Biochemist: The target is a transcriptional regulator from Vibrio, or possibly one domain of it: MNQSILFSDQVTWDDTTEMVEFHAHQSGMLIVCLVSLEKLAQLAYQKEVAKHEAVAIFDSVRFDIEEIAEALIEDESFDEQGKIIIR

The starting antibody Fv, numbered sequentially along each chain, is: VH: QVQLVESGPEMRKPGESLKISCKTSGYTFTRHGIAWVRQLPGKGLQWMGIIALHLFFERYHPSVQGHVTMSTDSSLTTAYLQWSSLKASDTGIYYCARRGRDDYGRSYLDSWGQGTLVTVSS VL: DIQLTQSPDSLAVSLGERATINCKSSQSLYSERFGKERVAWYQHKSGQPPKLLFFWNSNRASGVSDRFSGSGSGTDFTLTIDNLQAEDVALYYCQHNPGLKYNFGQGTKLEIK

Computed backbone of the complex, before any changes:
């Protein structure tokens, strides 16, 4: 499949941005994606999400986040560093 | 039964505003998305945009972005499409449609409103 | 963006015969995430809302007659209507929805000969 967007299973906390980092691949190119704690809380129907629970919450709503990321990648909505930011 | 019931036909002049509605019932409104699809005279179906309520995400087709506004009122389980300034080229039929939620219907428009005829002429 | 081109633009088929409508995409519609081709078919009869016929290529939507079938793979897809009946007169659309876009083909008009 030559135009597919594939997401890696690896997900980590990024202390610099205070967001959860995950990765997509399209046509052999790595795309770095970040999702905020506020967005995670929205998708999980919680008032807030603490740092220590962020990766677990991400996994519970992973497919929803990936759908948003796919849409942003298709729109070429990259920031100045070539990343996808989901807030 | 899932139902989407749209507001009735509208006649307007260019430059006028308009807000049409899509009242939903028979499902959990905030767990699905609502897309707007139009058919202009002599044309096929054209997707205009979607509010994916369960994703807290919305998206417009570039050809209508800035020209129309989609919104919802969850207490009324109603979606809206509105123009601040209509053009004659907006004449057409406007459908609302529900985005499916299960793995097999998730990406597809599984229930549709009857359509709202919008006529914009001098 | 992926383009969907339907053929023919219109066709007329005698009652009881088979109608065949083709849809060709500019790129493969196979979704590795879901293991299927991400294409749908819709019927749009005059004076009625559009109706979903098939999703994920060949999965029949509820209430769709078994005279209809959807098939294909990769970039080439077909909607087939066997034993054509008068109520089948409609516009037919293929559709692909990458990233919350809802790309429709241009449509195929089916009439009774």
């Amino acid at each position: 499949m030559n135009q597919s967007i594939l997401f890696s299973d690896q997900v980590t906390w990024d202390d610099t941005t205070e967001m959860v980092e995950f990765h997509a691949h399209q046509s052999g190119m790595l795309i770095v994606c970040l999702v905020s704690l506020e967005k995670l809380a929205q998708l999980a129907y919680q008032k807030e999400v603490a740092k220590h629970e962020a990766v677990a919450i991400f996994d519970s709503v992973r497919f929803d986040i990936e759908e948003i990321a796919e849409a942003l990648i298709e729109d070429e909505s990259f920031d100045e560093q070539g990343k996808i930011i989901i807030r | 039964q899932v139902q989407l019931v749209e507001s009735g036909p509208e006649m307007r002049k260019p430059g006028e505003s308009l807000k049409i509605s899509c009242k939903t019932s028979g499902y959990t409104f905030t767990r699905h998305g609502i897309a707007w699809v139009r058919q202009l005279p002599g044309k096929g179906l054209q997707w205009m945009g979607i509010i994916a309520l369960h994703l807290f995400f919305e998206r417009y087709h570039p050809s209508v972005q800035g020209h129309v506004t989609m919104s919802t009122d969850s207490s009324l389980t109603t979606a809206y499409l509105q123009w601040s300034s209509l053009k004659a080229s907006d004449t057409g039929i406007y459908y609302c449609a529900r985005r499916g939620r299960d793995d097999y219907g998730r990406s597809y428009l599984d229930s549709w409103g009857q359509g709202t005829l919008v006529t914009v002429s001098s | 963006d992926i383009q969907l081109t339907q053929s023919p633009d219109s066709l007329a088929v005698s009652l009881g015969e088979r109608a065949t409508i083709n849809c060709k995409s500019s790129q493969s519609l196979y979704s590795e995430r879901f293991g299927k081709e991400r294409v749908a078919w819709y019927q749009h009869k005059s004076g009625q809302p559009p109706k979903l016929l098939f999703f994920w290529n060949s999965n029949r939507a509820s209430g769709v007659s078994d005279r209809f079938s959807g098939s294909g793979s990769g970039t080439d897809f077909t909607l087939t209507i066997d034993n054509l009946q008068a109520e089948d007169v409609a516009l037919y659309y293929c559709q692909h929805n990458p990233g919350l876009k809802y790309n429709f083909g241009q449509g195929t008009k089916l009439e009774i000969k």

Structural biologist: All structures and binding outcomes here are computed, not measured.

Biochemist: Writing H: and L: for the antibody's heavy and light chains, and leaving target residues unprefixed, what does L:Arg38Phe do?

Structural biologist: This CDR-L1 arginine forms a salt bridge with Glu70. The edit is predicted to be harmless, with no real gain. Phenylalanine finds no steady partner and L:Glu32 leaves Leu6, so the bridge appears dispensable. We keep the starting sequence as the working design.

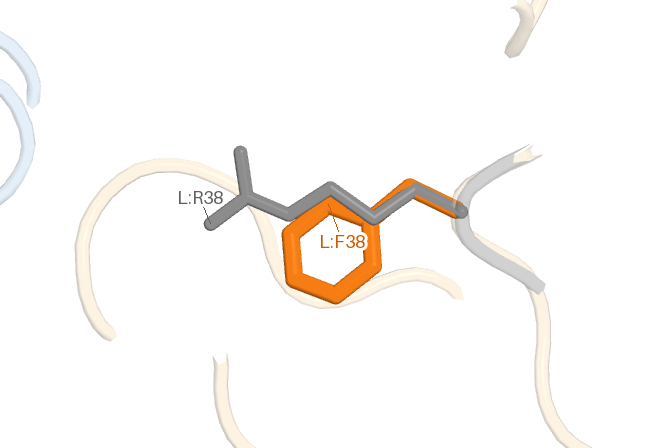
L:Arg38Phe with the old binder laid onto the new pose, old side chain gray and new orange; target residues, blue in these close-ups, are too distant to draw. The close-ups each come from a single predicted structure, whose polar contacts are dashed; the text follows the consensus of the predictions, so the two can differ.

Biochemist: What about H:His54Trp, H:Arg106His and L:Gly99Trp together?

Structural biologist: The original contacts are faint: H:His54 with Leu43, Tyr45 and Asp64, H:Arg106 with Phe63 and Glu67, and L:Gly99 with Glu70 and Ala71. The variant ranks about level and is not kept. H:Trp54 hydrogen-bonds to Asp64, and L:Trp99 lies against Glu70, Ala71 and Glu74. H:His106 makes no lasting contact and L:Asp1 nears the like-charged Glu74, perhaps offsetting those gains.

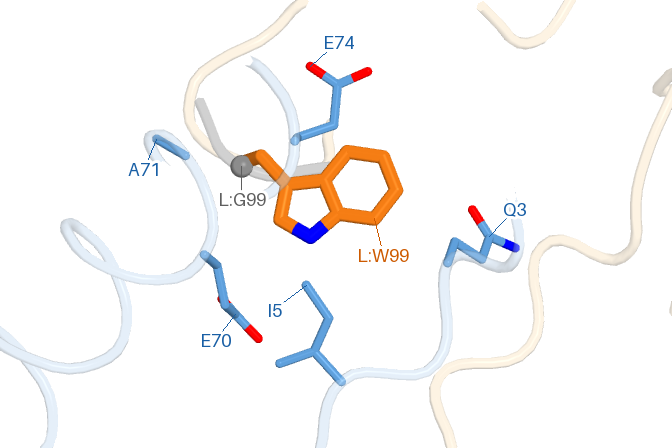
L:Gly99Trp with target Gln3, Ile5, Glu70, Ala71 and Glu74.

Biochemist: And H:Leu55Asp with L:Ser28Asp and L:Tyr30His?

Structural biologist: H:Leu55, in CDR-H2, rests against Asp64 and Ile68, and its backbone hydrogen-bonds to Lys39. Neither CDR-L1 residue has a steady partner. This is a far poorer predicted binder, with no reliable pose. A carboxylate beside Asp64 and greasy Ile68 is a plausible cause, though the edits aren't separated.

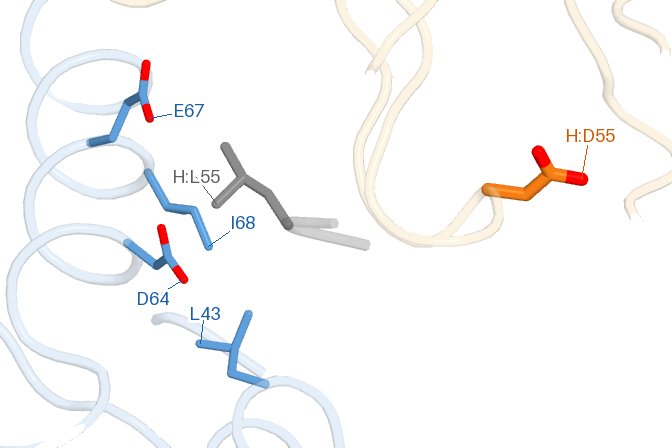
H:Leu55Asp laid onto the earlier design's pose, with target Leu43, Asp64, Glu67 and Ile68.

Biochemist: What does L:Ser28Ile do alone?

Structural biologist: The serine has no regular contact, and the score is essentially unchanged. Isoleucine meets Asn2, L:Tyr30 makes a backbone hydrogen bond to Ser4, and L:Arg33 reaches Phe7. These contacts with the target's N-terminal loop seem to add little, so the working design stands.

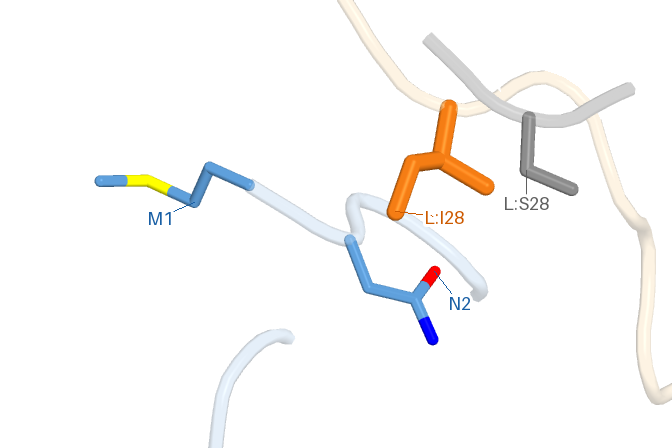
L:Ser28Ile with target Met1 and Asn2.

Biochemist: Suppose we pair L:Tyr30Phe with L:Leu100Ala.

Structural biologist: L:Tyr30 has no consistent partner, while L:Leu100 in CDR-L3 leans on Glu67. The pair is predicted to be harmful, and the pose becomes uncertain. Alanine may be too short to cover the helix there, although the lost tyrosine hydroxyl could also matter.

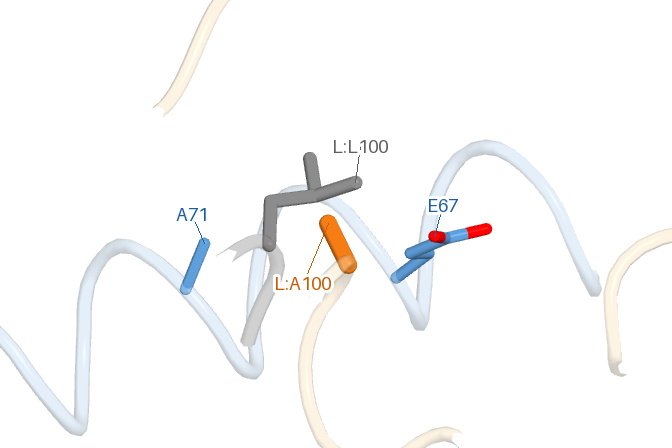
L:Leu100Ala with target Glu67 and Ala71.

Biochemist: How do H:Arg31Tyr, H:Leu55Thr and L:Gly99Ile fare?

Structural biologist: H:Arg31 in CDR-H1 lies against Tyr45, H:Leu55 contacts Lys39, Asp64 and Ile68, and L:Gly99 grazes Glu70 and Ala71. The variant ranks far lower and cannot be placed with confidence. Threonine, like aspartate, offers less nonpolar surface than leucine, but either companion edit could be responsible.

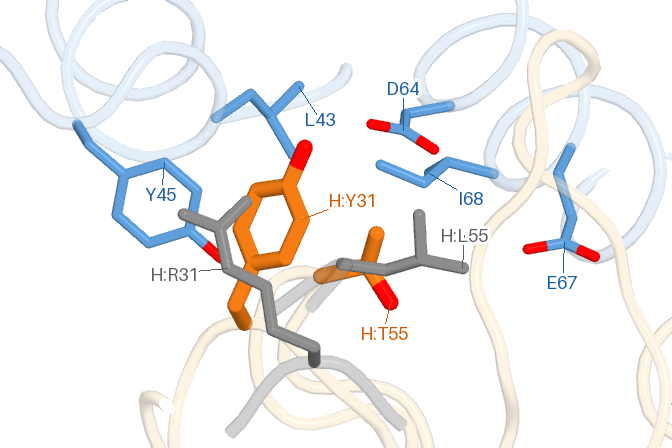
H:Leu55Thr and H:Arg31Tyr with target Leu43, Tyr45, Asp64, Glu67 and Ile68.

Biochemist: What about L:Tyr30Leu by itself?

Structural biologist: The tyrosine holds nothing steadily on the target. Replacing it gives a better predicted binder, which becomes the working design. Leucine has no steady partner either, so its contacts don't explain the gain.

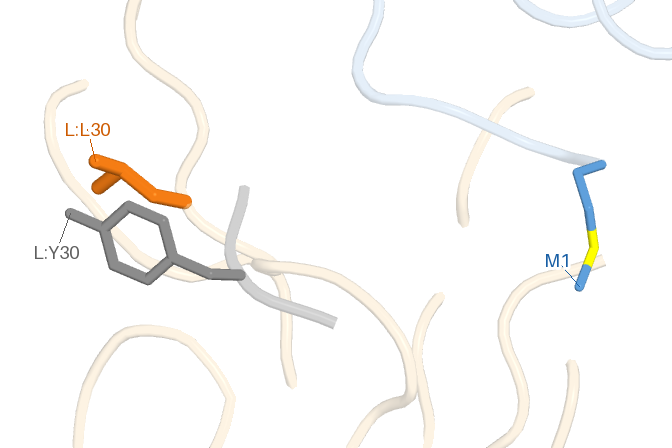
L:Tyr30Leu with target Met1.

Biochemist: On that background, what happens with H:Arg59Ser, L:Phe34Leu and L:Lys101Asp?

Structural biologist: H:Arg59 touches Ala71 and pairs with Asp75, L:Phe34 sits against Phe63, and L:Lys101 pairs with Glu74. The variant is far inferior by the score and has no dependable pose. Removing both salt bridges and putting an acid near Glu74 probably suits this acidic helix badly; losing the aromatic ring may contribute.

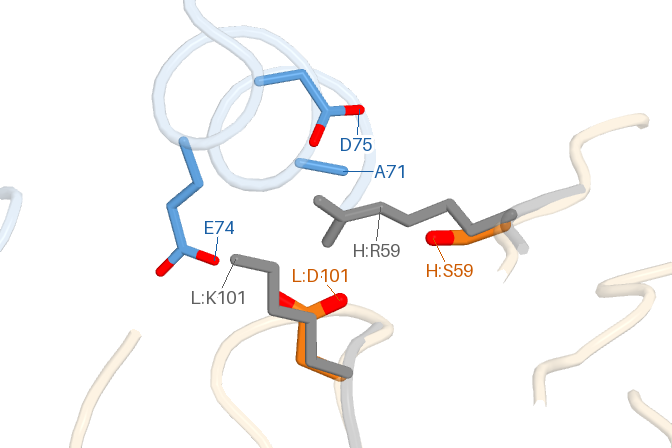
H:Arg59Ser and L:Lys101Asp with target Ala71, Glu74 and Asp75.

Biochemist: And L:Gln27Thr, L:Arg33Glu and L:Gly99Glu?

Structural biologist: L:Gln27 hydrogen-bonds to the Asn2 backbone and touches Gln3. L:Arg33 forms salt bridges with Asp9 and Glu66, bonds to the Phe7 backbone and lies on Phe63, though near the like-charged Arg62. The L:Gly99 backbone bonds to Glu70. Together the edits are predicted to be very harmful. L:Thr27 only brushes Met1 and Asn2, L:Glu33 only brushes Phe63, and L:Glu99 presses against Glu70. Lost bonds and repulsion between acids likely combine.

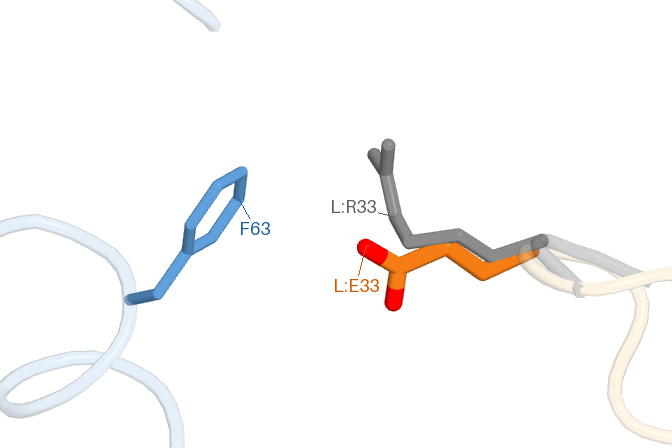
L:Arg33Glu with target Phe63, the old binder laid onto the new pose.

Biochemist: What of H:His54Tyr with H:Arg59Gln?

Structural biologist: In the working design, H:His54 hydrogen-bonds to Tyr45 and Asp64, and H:Arg59 contacts Ala71 and Asp75. This variant ranks much lower, without a trustworthy pose. Tyrosine may miss the bonds that a ring NH can make, as in histidine or tryptophan, but the lost Asp75 bridge is also a candidate.

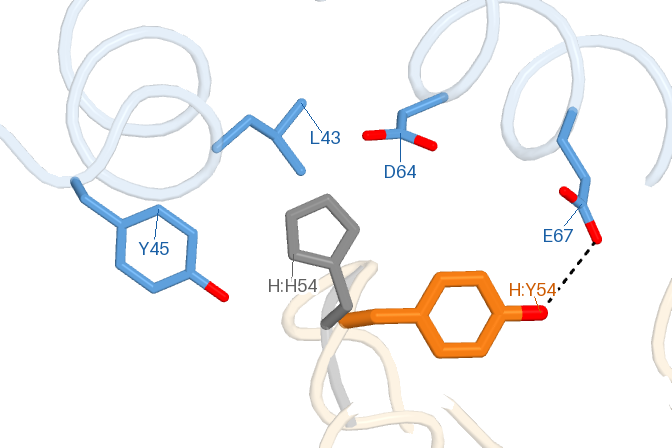
H:His54Tyr with target Leu43, Tyr45, Asp64 and Glu67.

Biochemist: How about L:Glu32Arg, L:Pro98Phe and L:Lys101Arg?

Structural biologist: L:Glu32 rests on Leu6, L:Pro98 skims Glu70 and Glu74, and L:Lys101 pairs with Glu74. The result is a poorer predicted binder. L:Arg32 still meets Leu6, L:Phe98 lies on Glu70, and L:Arg101 switches to Asp75. H:Arg101 gains a bridge to Asp64, but those from H:Arg106 to Glu70 and L:Arg33 to Asp9 disappear. Extra positive charge seems to reshuffle the pairings without improving them.

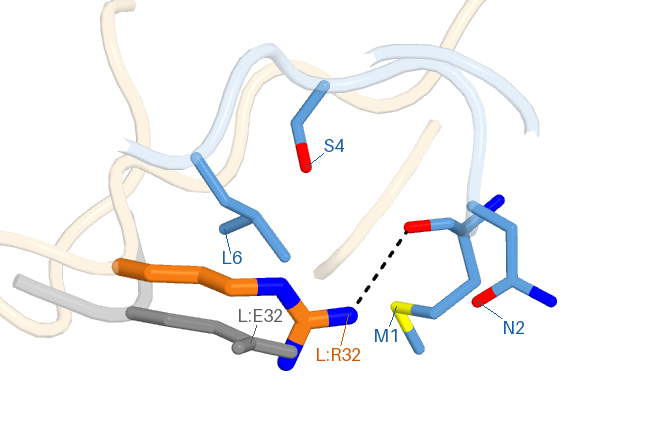
L:Glu32Arg with target Met1, Asn2, Ser4 and Leu6.

Biochemist: What does the single edit H:Asp103Arg do?

Structural biologist: This CDR-H3 aspartate has no stable target contact. The variant is inferior by the score. Arginine finds no partner either, so the contacts offer no explanation; the aspartate might support the loop's shape.

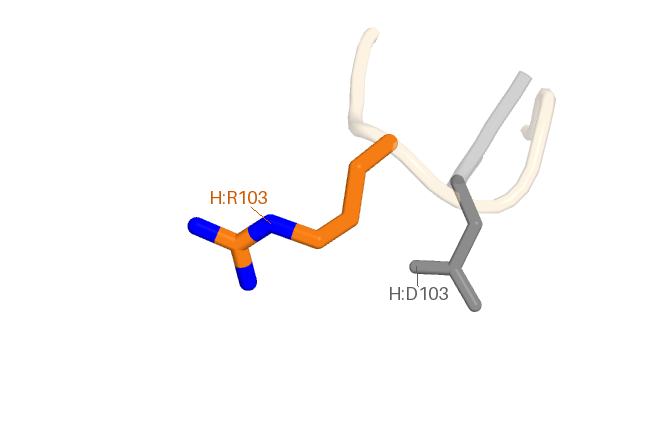
H:Asp103Arg, with no target residue near enough to draw.

Biochemist: And H:Asp103Arg combined with L:Glu32Leu?

Structural biologist: H:Asp103 has no target partner, and L:Glu32 touches Leu6. This too ranks lower than the working design. L:Leu32 stays on Leu6 and H:Arg103 remains unpaired, while L:Arg33 and L:Phe34 both leave Phe63. Since H:Asp103Arg is unfavorable alone, the leucine need not be at fault.

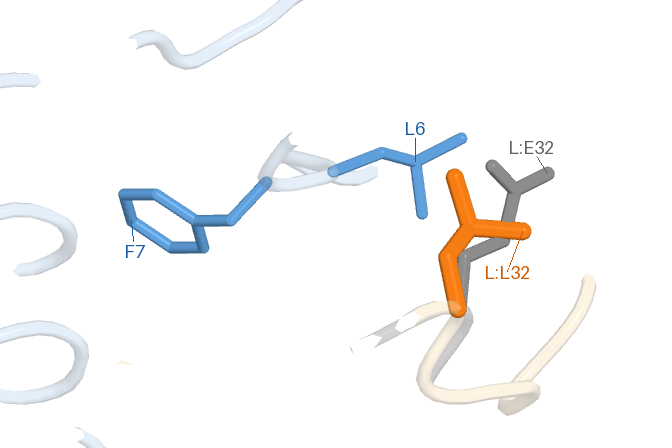
L:Glu32Leu with target Leu6 and Phe7, the old binder laid onto the new pose.

Biochemist: What about H:Phe57Leu, H:Arg59Gln and L:Glu32Leu?

Structural biologist: H:Phe57 covers Ile68, Ala71 and Leu72, H:Arg59 contacts Ala71 and Asp75, and L:Glu32 meets Leu6. The combination is superior by the score, and all three enter the working design. H:Leu57 keeps Ile68, while H:Gln59 hydrogen-bonds to the Ala71 backbone and lies against Asp75. L:Leu32 contacts Leu6 and Ser4, adding a backbone bond to the latter. Elsewhere, H:Phe56 reaches Leu43, H:Arg101 pairs with Asp64 and L:Leu30 bonds to Asn2, though L:Arg33 leaves Asp9, Arg62 and Phe63. Trading an acid for leucine beside Leu6 makes chemical sense, but no single edit can take the credit. The tolerated glutamine does shift suspicion for the earlier pair toward H:His54Tyr.

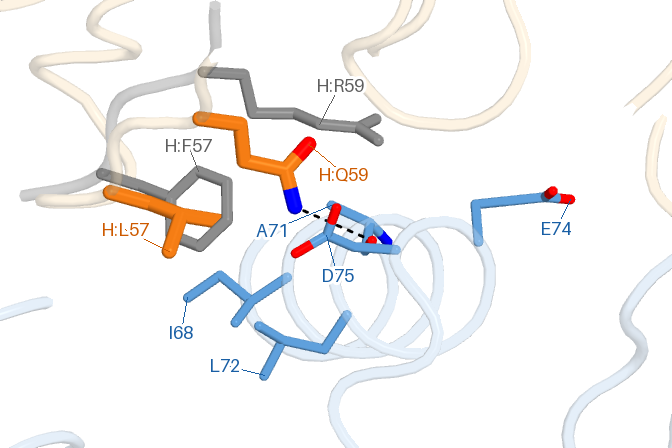
H:Arg59Gln and H:Phe57Leu with target Ile68, Ala71, Leu72, Glu74 and Asp75.

Biochemist: From there, what do H:His54Tyr, H:Asp103Arg and L:Gly35Gln do?

Structural biologist: H:His54 now only grazes Leu43, Asp64 and Glu67, and the other two lack steady contacts. They give a much poorer predicted binder with no convincing pose. Tyrosine at H:54 again accompanies a large drop, but H:Asp103Arg is already a liability, and losing glycine could restrict CDR-L1.

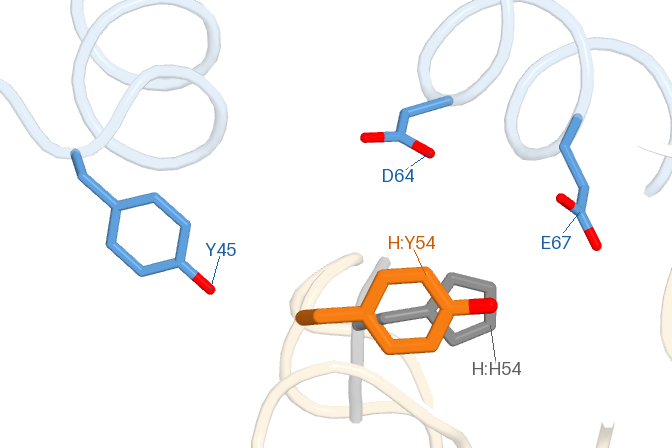
H:His54Tyr with target Tyr45, Asp64 and Glu67.

Biochemist: What if we revert two positions with H:Gln59Arg and L:Leu30Tyr?

Structural biologist: H:Gln59 holds the Ala71 backbone and touches Asp75, while the L:Leu30 backbone bonds to Asn2. Reverting them is predicted to be harmful. Arginine regains its Asp75 bridge, tyrosine makes a backbone bond to Ser4, and L:Phe34 returns to Phe63, but L:Lys101 loses its bond to the Glu74 backbone. Undoing the favorable L:Tyr30Leu could account for this, so glutamine's own contribution remains unclear.

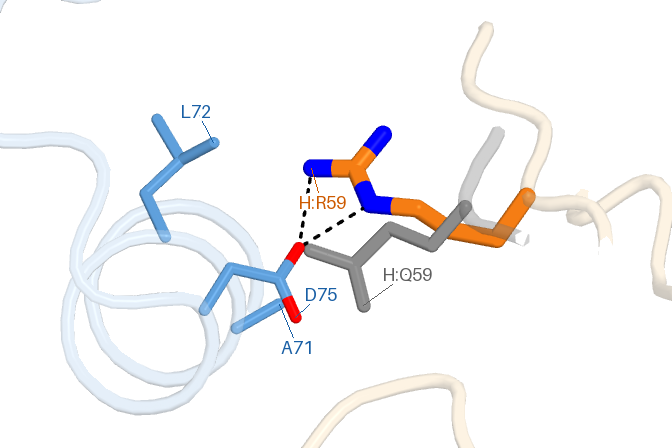
H:Gln59Arg with target Ala71, Leu72 and Asp75.

Biochemist: And H:Arg99Gln with L:Leu30Trp?

Structural biologist: H:Arg99 in CDR-H3 forms a salt bridge with Glu67, and L:Leu30 has its backbone bond to Asn2. The variant ranks higher and becomes the working design. H:Gln99 only skims Glu67, and L:Trp30 only skims Asn2 and Ser4. L:Arg33, however, gains a hydrogen bond to the Phe63 backbone and settles against Glu66. The benefit may be indirect, and I can't assign it to either edit.

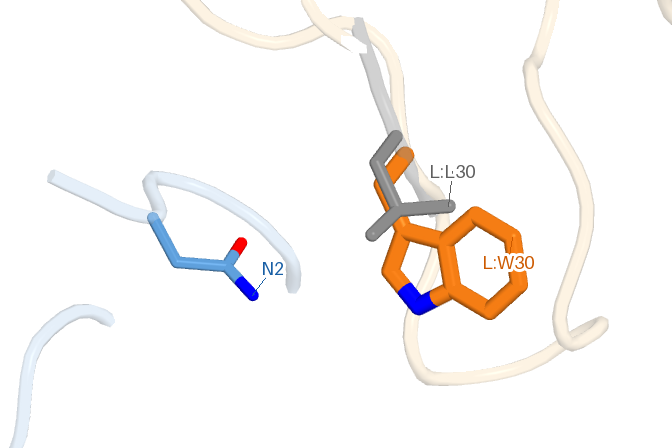
L:Leu30Trp with target Asn2.

Biochemist: Which design is best overall?

Structural biologist: That one, a far better predicted binder than the start, with a confidently modelled interface. Relative to the start, it carries H:Phe57Leu, H:Arg59Gln, H:Arg99Gln, L:Tyr30Trp and L:Glu32Leu: VH: QVQLVESGPEMRKPGESLKISCKTSGYTFTRHGIAWVRQLPGKGLQWMGIIALHLFLEQYHPSVQGHVTMSTDSSLTTAYLQWSSLKASDTGIYYCARQGRDDYGRSYLDSWGQGTLVTVSS VL: DIQLTQSPDSLAVSLGERATINCKSSQSLWSLRFGKERVAWYQHKSGQPPKLLFFWNSNRASGVSDRFSGSGSGTDFTLTIDNLQAEDVALYYCQHNPGLKYNFGQGTKLEIK

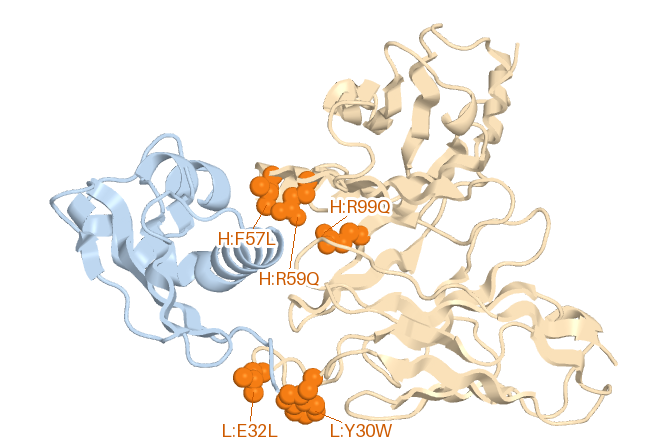
The whole final complex, target pale blue and binder pale orange, with side chains that differ from the start as orange spheres.

Biochemist: So what does this target want from a binder?

Structural biologist: The predictions favor nonpolar side chains along the acidic helix from Phe63 to Asp75. H:Leu55 and H:Leu57 cover Ile68, and L:Leu100 covers Glu67 and Ala71. Nearby, H:Phe56 meets Gln42 and Leu43, the H:55 and H:56 backbones bond to Lys39, and H:Arg31 rests on Tyr45. On the N-terminal loop, L:Leu32 contacts Ser4 and Leu6.

They also favor well-placed positive charges: H:Arg101 at Asp64 and Glu67, and L:Arg33 at Glu66 and Glu70. L:Lys101 and H:Gln59 supply hydrogen bonds to the helix backbone. Not every salt bridge is needed, since H:59 and H:99 accept glutamine and L:Arg38 appears replaceable. At L:30, leucine is preferred to tyrosine, and tryptophan appears in the best design.

The predictions argue against arginine at H:103. Less certainly, because these edits came in groups, they disfavor acids facing the helix at H:55, L:33, L:99 or L:101, small or polar replacements for H:Leu55 and L:Leu100, and tyrosine at H:54.